A phenylalanine, flanked in sequence by an arginine and an isoleucine, stands out among the many polar residues on the helical surface considered here. It belongs to the target, an Hpt domain-containing protein from Pacificibacter. All structures and effects on binding described below are computed, not measured.

Target sequence: MINKKHSQTAIEQKLAQTLERTKQRFIVDLNHKIAEIETIQILIQNETERQNALARLAFITHRFSGIAATLGLQSIGDCAAEIEQQIASFIQTPTQLSILSGRIEKLLDLMEDAIVKAL

Starting binder sequence: SSRLLADDADAFDDDDDRSWKRIFRPFIEELRDLISESSGGSKRSPEIKRAAVDLIDRAERAID

Backbone model:
């Protein structure tokens, strides 16, 4: 039926448009998350601030890993999952902290890349 | 744009929960509208509705 074809295409287009609008809102908000994560990156180097900063980072990365892939931002989601897993594994040594800092830098680079590509 | 700058994220020293809801509440509303629009539609509407319901479910779990 001709109606069937047009209805299917229109519905599929609306779903894609909804996903794209949500992706753009997520990308616009990434600037605020970058600033917060950059602050966390500084705070984890301070012994007295570290545990609170790690808890905040785990919360952010848990949420990113839960939905970023759905929005077509797979690399952000995957990197966030790695960070979340490392925090859950407990960070005790300077080497572990250095590895985490590198993962945070990678996440920030991916977030910046997403913002630039959206321009 | 000036509204985003003057608004929520900087002024409140932030509640990530509010930011997340601001992104995903419109997503959920739009998907619910899509489900409602396709209720009387084609036979392929059930697959699209299931996809939309799943996305709503994922978004709702992500915001707690």
């Amino acid at each position: 039926m001709i109606n069937k074809k047009h209805s299917q295409t229109a519905i599929e287009q609306k779903l894609a448009q909804t996903l794209e609008r949500t992706k753009q809102r997520f990308i616009v908000d990434l600037n605020h998350k970058i600033a917060e994560i950059e602050t966390i990156q500084i705070l984890i180097q301070n012994e007295t601030e570290r545990q609170n900063a790690l808890a905040r980072l785990a919360f952010i990365t848990h949420r990113f890993s839960g939905i970023a892939a759905t929005l077509g931002l797979q690399s952000i989601g995957d990197c966030a999952a790695e960070i979340e897993q490392q925090i859950a594994s407990f960070i005790q040594t300077p080497t572990q902290l250095s590895i985490l800092s590198g993962r945070i830098e990678k996440l920030l680079d991916l977030m910046e890349d997403a913002i630039v590509k959206a321009l | 744009s000036s509204r985003l700058l003057a608004d929520d994220a900087d002024a409140f020293d932030d509640d990530d929960d509010r930011s997340w809801k601001r992104i995903f509440r419109p997503f959920i509303e739009e998907l619910r509208d899509l489900i409602s629009e396709s209720s009387g539609g084609s036979k392929r509407s059930p697959e699209i509705k299931r996809a939309a319901v799943d996305l709503i479910d994922r978004a709702e779990r992500a915001i707690d």

The binder is a 64-residue minibinder with two helices. Each trial edits the incumbent, the best design so far, and is compared with it. The starting design cannot be placed reliably on the target.

## Trial 1

W20T/F27N replaces two aromatic residues of the binder's first helix, neither with known contacts, by small polar ones. Computed binding goes down. The variant has no dependable pose either, so the loss of nonpolar surface is only a possible cause.

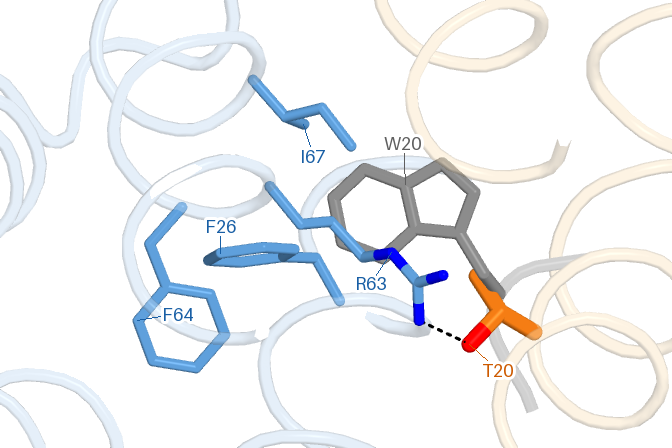
W20T near target F26, R63, F64 and I67, with the old side chain gray, the new one orange and target residues blue, as in all close-ups. In every panel, a dashed line is a polar contact in that particular model; the discussion ignores those that don't recur across predictions.

## Trial 2

F27W/S45I enlarges a ring in the first helix and makes a loop serine hydrophobic. Neither original residue has an assigned partner. The variant underperforms in silico, and its uncertain placement leaves the reason open.

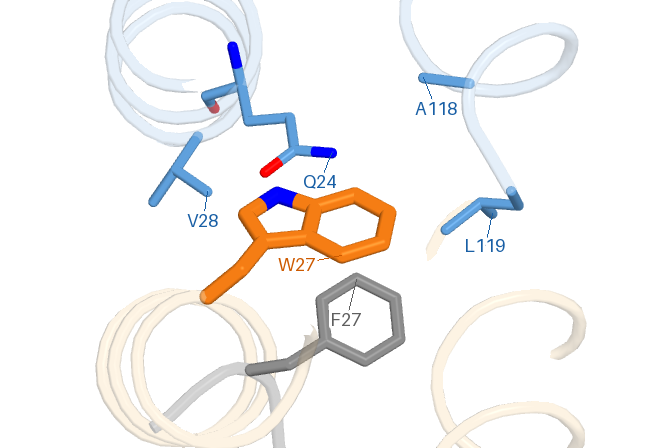
F27W with target Q24, V28, A118 and L119, the old binder overlaid on the new pose.

## Trial 3

I23V/E37F shortens an isoleucine in the first helix and exchanges a loop glutamate for a ring, again at positions without defined contacts. The predicted effect is negative. No interface emerges to account for it.

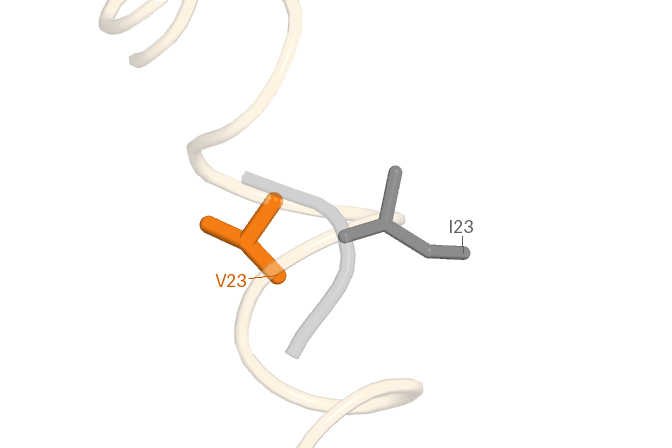
I23V, the old binder overlaid on the new pose, with no target residue close enough to draw.

## Trial 4

I63V/D64S trims the end of the second helix and removes the acidic side chain after it. What these residues touch is unknown. Computed binding is essentially unchanged, and the starting design remains the incumbent.

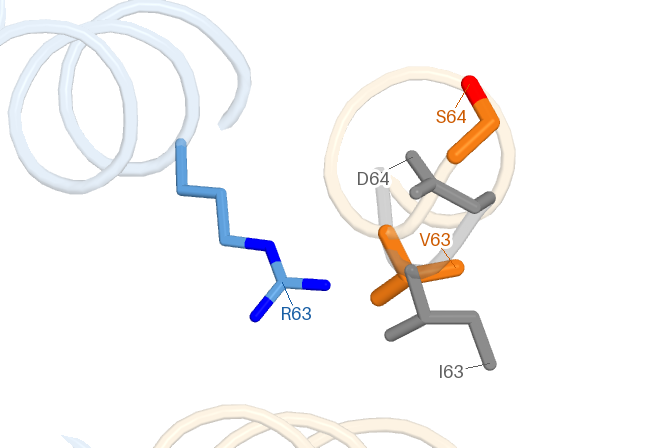
I63V/D64S near target R63.

## Trial 5

I23V/L34W pairs the valine from trial 3 with a bulky ring further along the first helix. Neither old side chain has a known partner. The pair is predicted to impair binding. The pose stays unresolved, and either edit could be responsible.

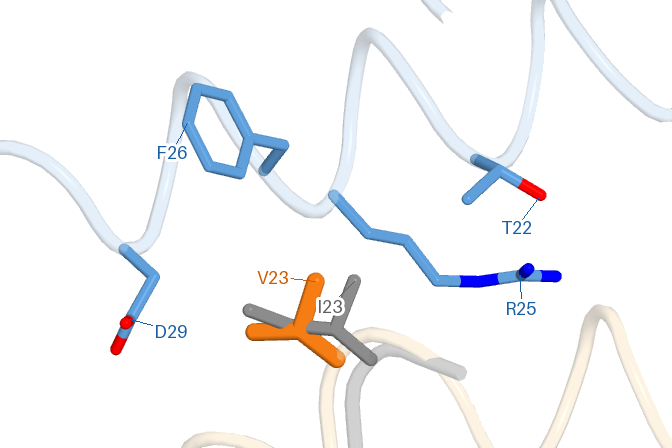
I23V near target T22, R25, F26 and D29.

## Trial 6

D17Q/I48Y neutralizes an aspartate in the first helix and puts a tyrosine in the second, both at positions with unknown contacts. Computed binding goes down. Without a trustworthy complex, the effects of charge and bulk cannot be told apart.

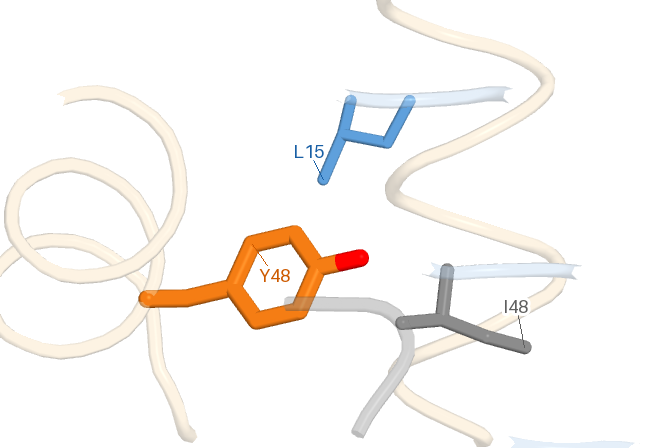
I48Y near target L15, the old binder overlaid on the new pose.

## Trial 7

S42T/R58H adds a methyl group to a loop serine and replaces an arginine in the second helix with the shorter, mostly neutral histidine. Neither has established contacts. The predicted effect is negligible, the placement remains uncertain, and the edits are not kept.

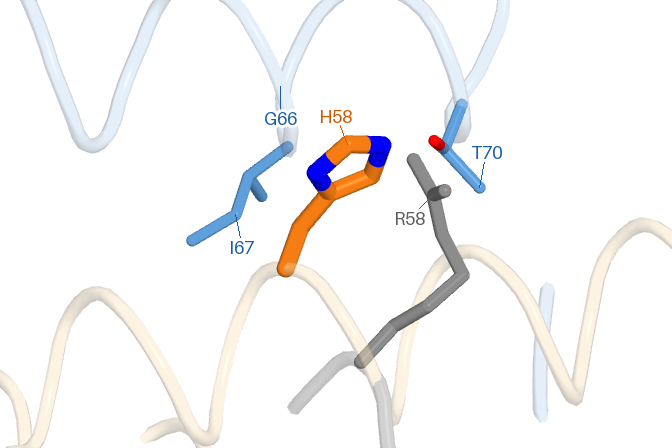
R58H near target G66, I67 and T70.

## Trial 8

I23S/A62Q makes a nonpolar residue in each helix polar, with no prior contacts to go on. This variant underperforms in silico and offers no reliable pose. Every shortening of I23 has accompanied a predicted loss, though always alongside another edit.

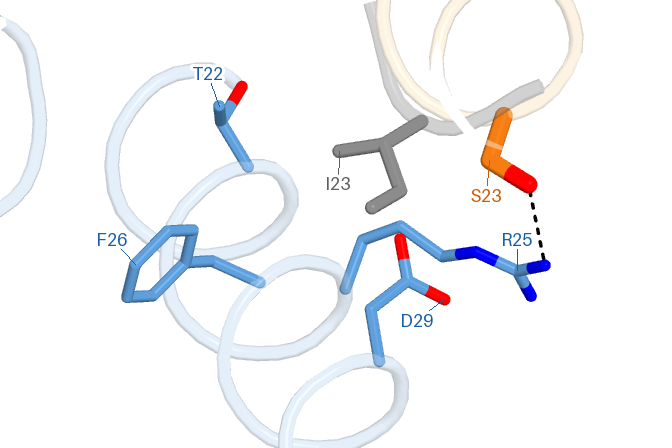
I23S near target T22, R25, F26 and D29.

## Trial 9

S42R/I63V adds a positive charge to the loop and repeats the trim of the second helix. The old residues have no assignable partners. The predicted effect is negative. Since I63V was part of a neutral pair in trial 4, the arginine is the likelier cause, but no contacts confirm this.

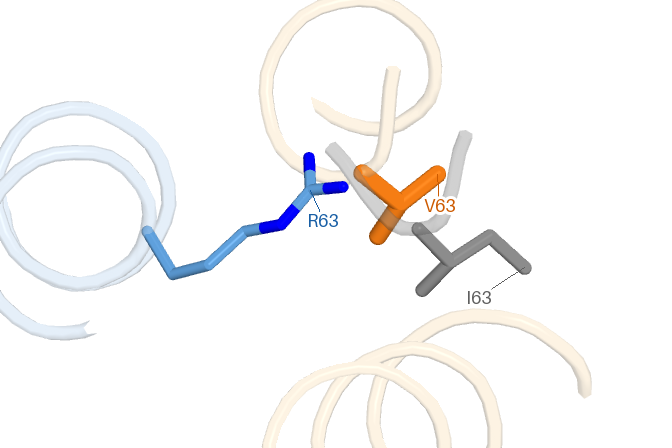
I63V near target R63.

## Trial 10

L34M/A62E puts a more flexible side chain in the first helix and an acid near the end of the second, where contacts are likewise undefined. Computed binding goes down, with no settled interface to show why.

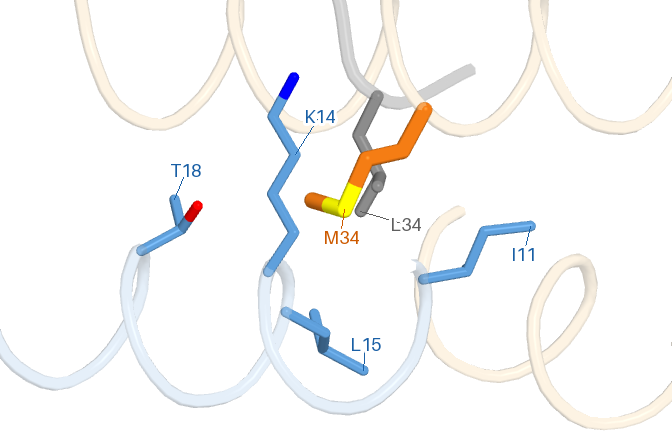
L34M near target I11, K14, L15 and T18.

## Trial 11

D17T/L55N removes a charge from the first helix and a hydrophobic side chain from the second, neither with a known partner. The edits are predicted to impair binding. The pose is still unreliable, although both new residues are relatively poor helix formers, which may contribute.

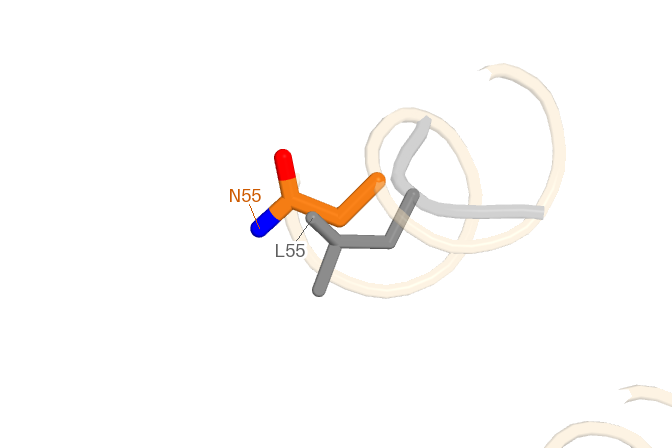
L55N, the old binder overlaid on the new pose, with no target residue within drawing range.

## Trial 12

D16E/A62E lengthens an acid in the first helix and again adds one to the second. The original contacts are unknown. The variant underperforms in silico and remains unplaced. Longer polar residues at position 62 have each come with a predicted loss, but none was tested alone.

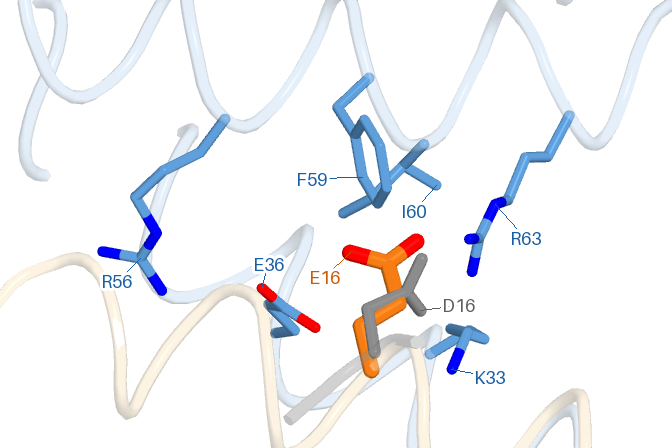
D16E near target K33, E36, R56 and R63.

## Trial 13

A9I/D13G changes two residues a turn apart in the first helix, enlarging an alanine and removing an acidic side chain. Neither has defined contacts. Computed binding goes up sharply, and this variant becomes the incumbent.

The binder now adopts a credible pose. Its I9 lies against target T39, I40, L43 and R56, while G13 only grazes E36 and R56. Isoleucine plausibly anchors the helix on a largely nonpolar patch, and glycine may relieve crowding or repulsion near target E36. Their separate contributions are unknown.

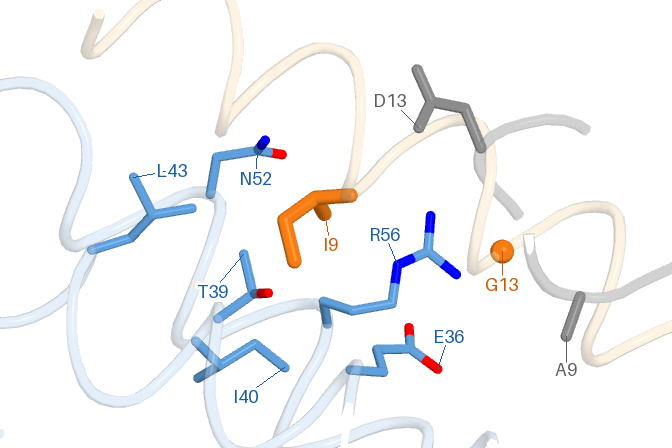
A9I/D13G with target E36, T39, I40, L43 and R56, the old binder overlaid on the new pose.

## Trial 14

A6Y/F12K also alters the first helix. Binder A6 lightly brushes target L43 and E49, and F12 rests on A35 and E36. The predicted effect is strongly negative, so the incumbent stands.

The variant loses its reliable pose altogether. Tyrosine may be too large for the space at position 6, or lysine may fail to replace the flat packing surface of F12, despite the nearby target acid.

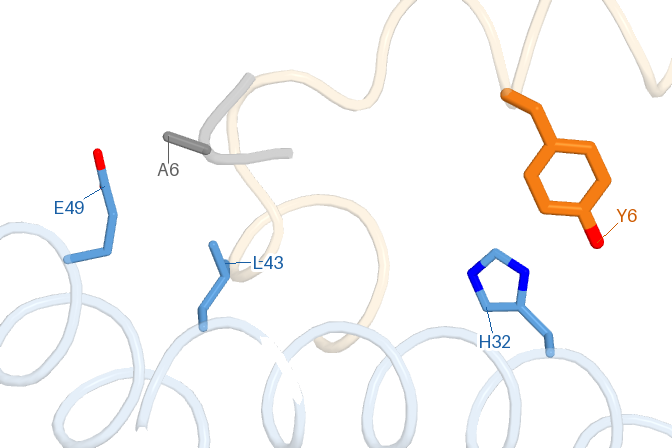
A6Y near target H32, L43 and E49, the variant overlaid on the earlier design's pose.

## Trial 15

D16S/S19R edits the middle of the first helix. Binder D16 packs against target K33 and forms a salt bridge with it, but also sits near the like-charged E36. Binder S19 hydrogen-bonds to target D29. The pair is predicted to improve binding and is carried forward.

S16 keeps the packing on K33 and hydrogen-bonds to K33, E36 and R56, with a backbone bond to K33 as well. R19 lies along target D29 and H32 and hydrogen-bonds to the histidine. Binder D17 gains a salt bridge with R56, while I9 loses its packing on R56 and W20 its packing on K33. A neutral hydroxyl probably suits this cluster of mixed charges better than an acid, although the gain could also come from R19.

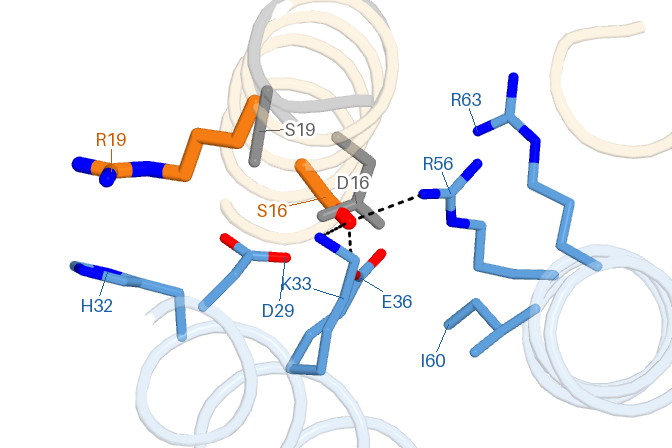
D16S/S19R with target D29, H32, K33, E36 and R56.

## Trial 16

S39P/R44P places two prolines in the loop between the helices. Binder S39 has no persistent target contact. R44 packs on target Q8, makes a backbone hydrogen bond to it, and forms a salt bridge with E12. The variant outperforms the incumbent in silico and replaces it.

P39 stays clear of the target, while P44 settles against I11. Binder S42 now hydrogen-bonds to target S7, and K43 and S45 make backbone hydrogen bonds to Q8. Besides the old R44 contacts, the binder gives up the salt bridge from its E37 to K14 and the packing of its S38 on I11. The prolines may stiffen the loop in a shape that fits this end of the target helix, outweighing the lost charge pairs.

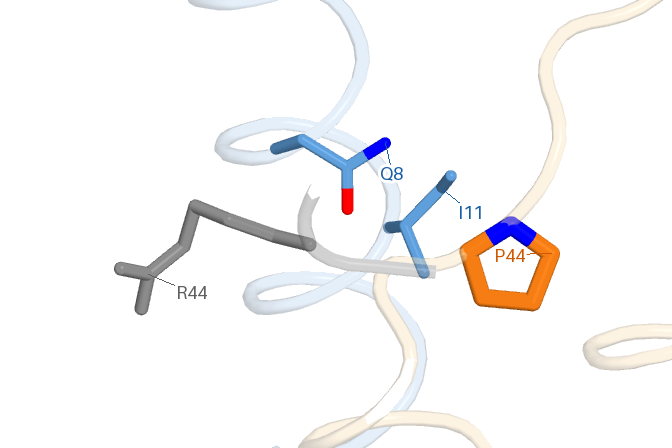
R44P with target Q8 and I11, the old binder overlaid on the new pose.

## Trial 17

D8F/S38L introduces hydrophobic residues in the first helix and the loop. Neither D8 nor S38 touches the target consistently in the incumbent. Computed binding goes down steeply, and the edits are discarded.

The new side chains find no lasting partners either. Binder L5 loses its packing on target I42 and S16 its packing on K33, while R19 regains contact with D29. These shifts hardly explain so large a drop, though exposed hydrophobic groups might disturb the binder's own conformation.

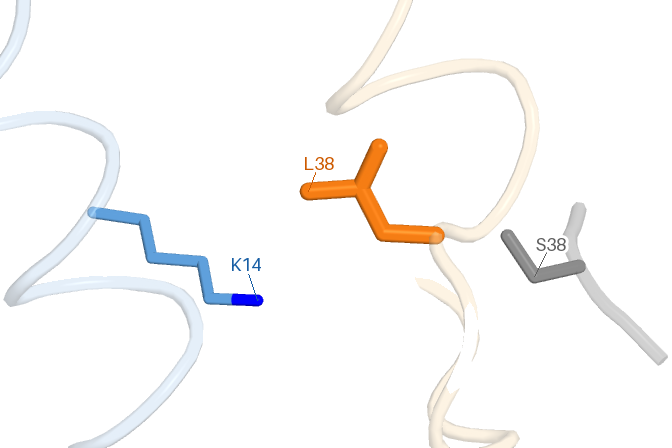
S38L near target K14, the old binder overlaid on the new pose.

## Final design

The overall best is the design from trial 16, which carries A9I/D13G/D16S/S19R/S39P/R44P. Its predicted binding far exceeds that of the start, and its interface is modelled with confidence.

Final binder sequence: SSRLLADDIDAFGDDSDRRWKRIFRPFIEELRDLISESPGGSKPSPEIKRAAVDLIDRAERAID

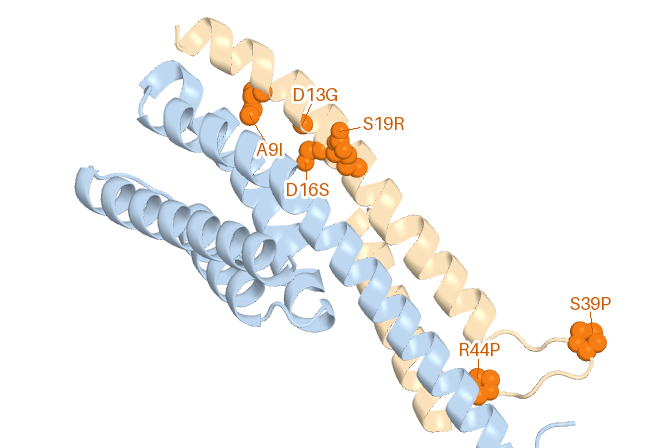
The final complex, with the target pale blue, the binder pale orange and side chains that differ from the start as orange spheres.

The predictions favor a long first helix that presents nonpolar side chains to successive patches of the target. Binder L5 and I9 cover the patch formed by T39, I40, I42 and L43, and F12 lies on A35 and E36. Aromatic W20 and F24 meet F26 and I67, with W20 also reaching F64 and F24 reaching L71. Further along, binder I23 rests on R25 and D29, F27 on T18, L19 and T22, and L34 on I11, K14 and L15. From the second helix, I48 touches I11 and L55 touches L19 and T70.

Around target K33, E36 and R56, the predictions favor small, neutral residues, with glycine at binder position 13 and serine at 16, and an arginine at 19 beside target H32. Charges pair elsewhere: binder D17 with R56 and R63, E30 with R21, and R3 with E49. The favored loop contains prolines and hydrogen-bonds to target S7 and Q8.

The modelled results argue against shrinking or polarizing the nonpolar contact residues, enlarging A6, F27, L34 or I48, and adding hydrophobic groups that find no partner. Because all edits came in pairs, and many were tried before a reliable pose existed, these preferences remain inferences.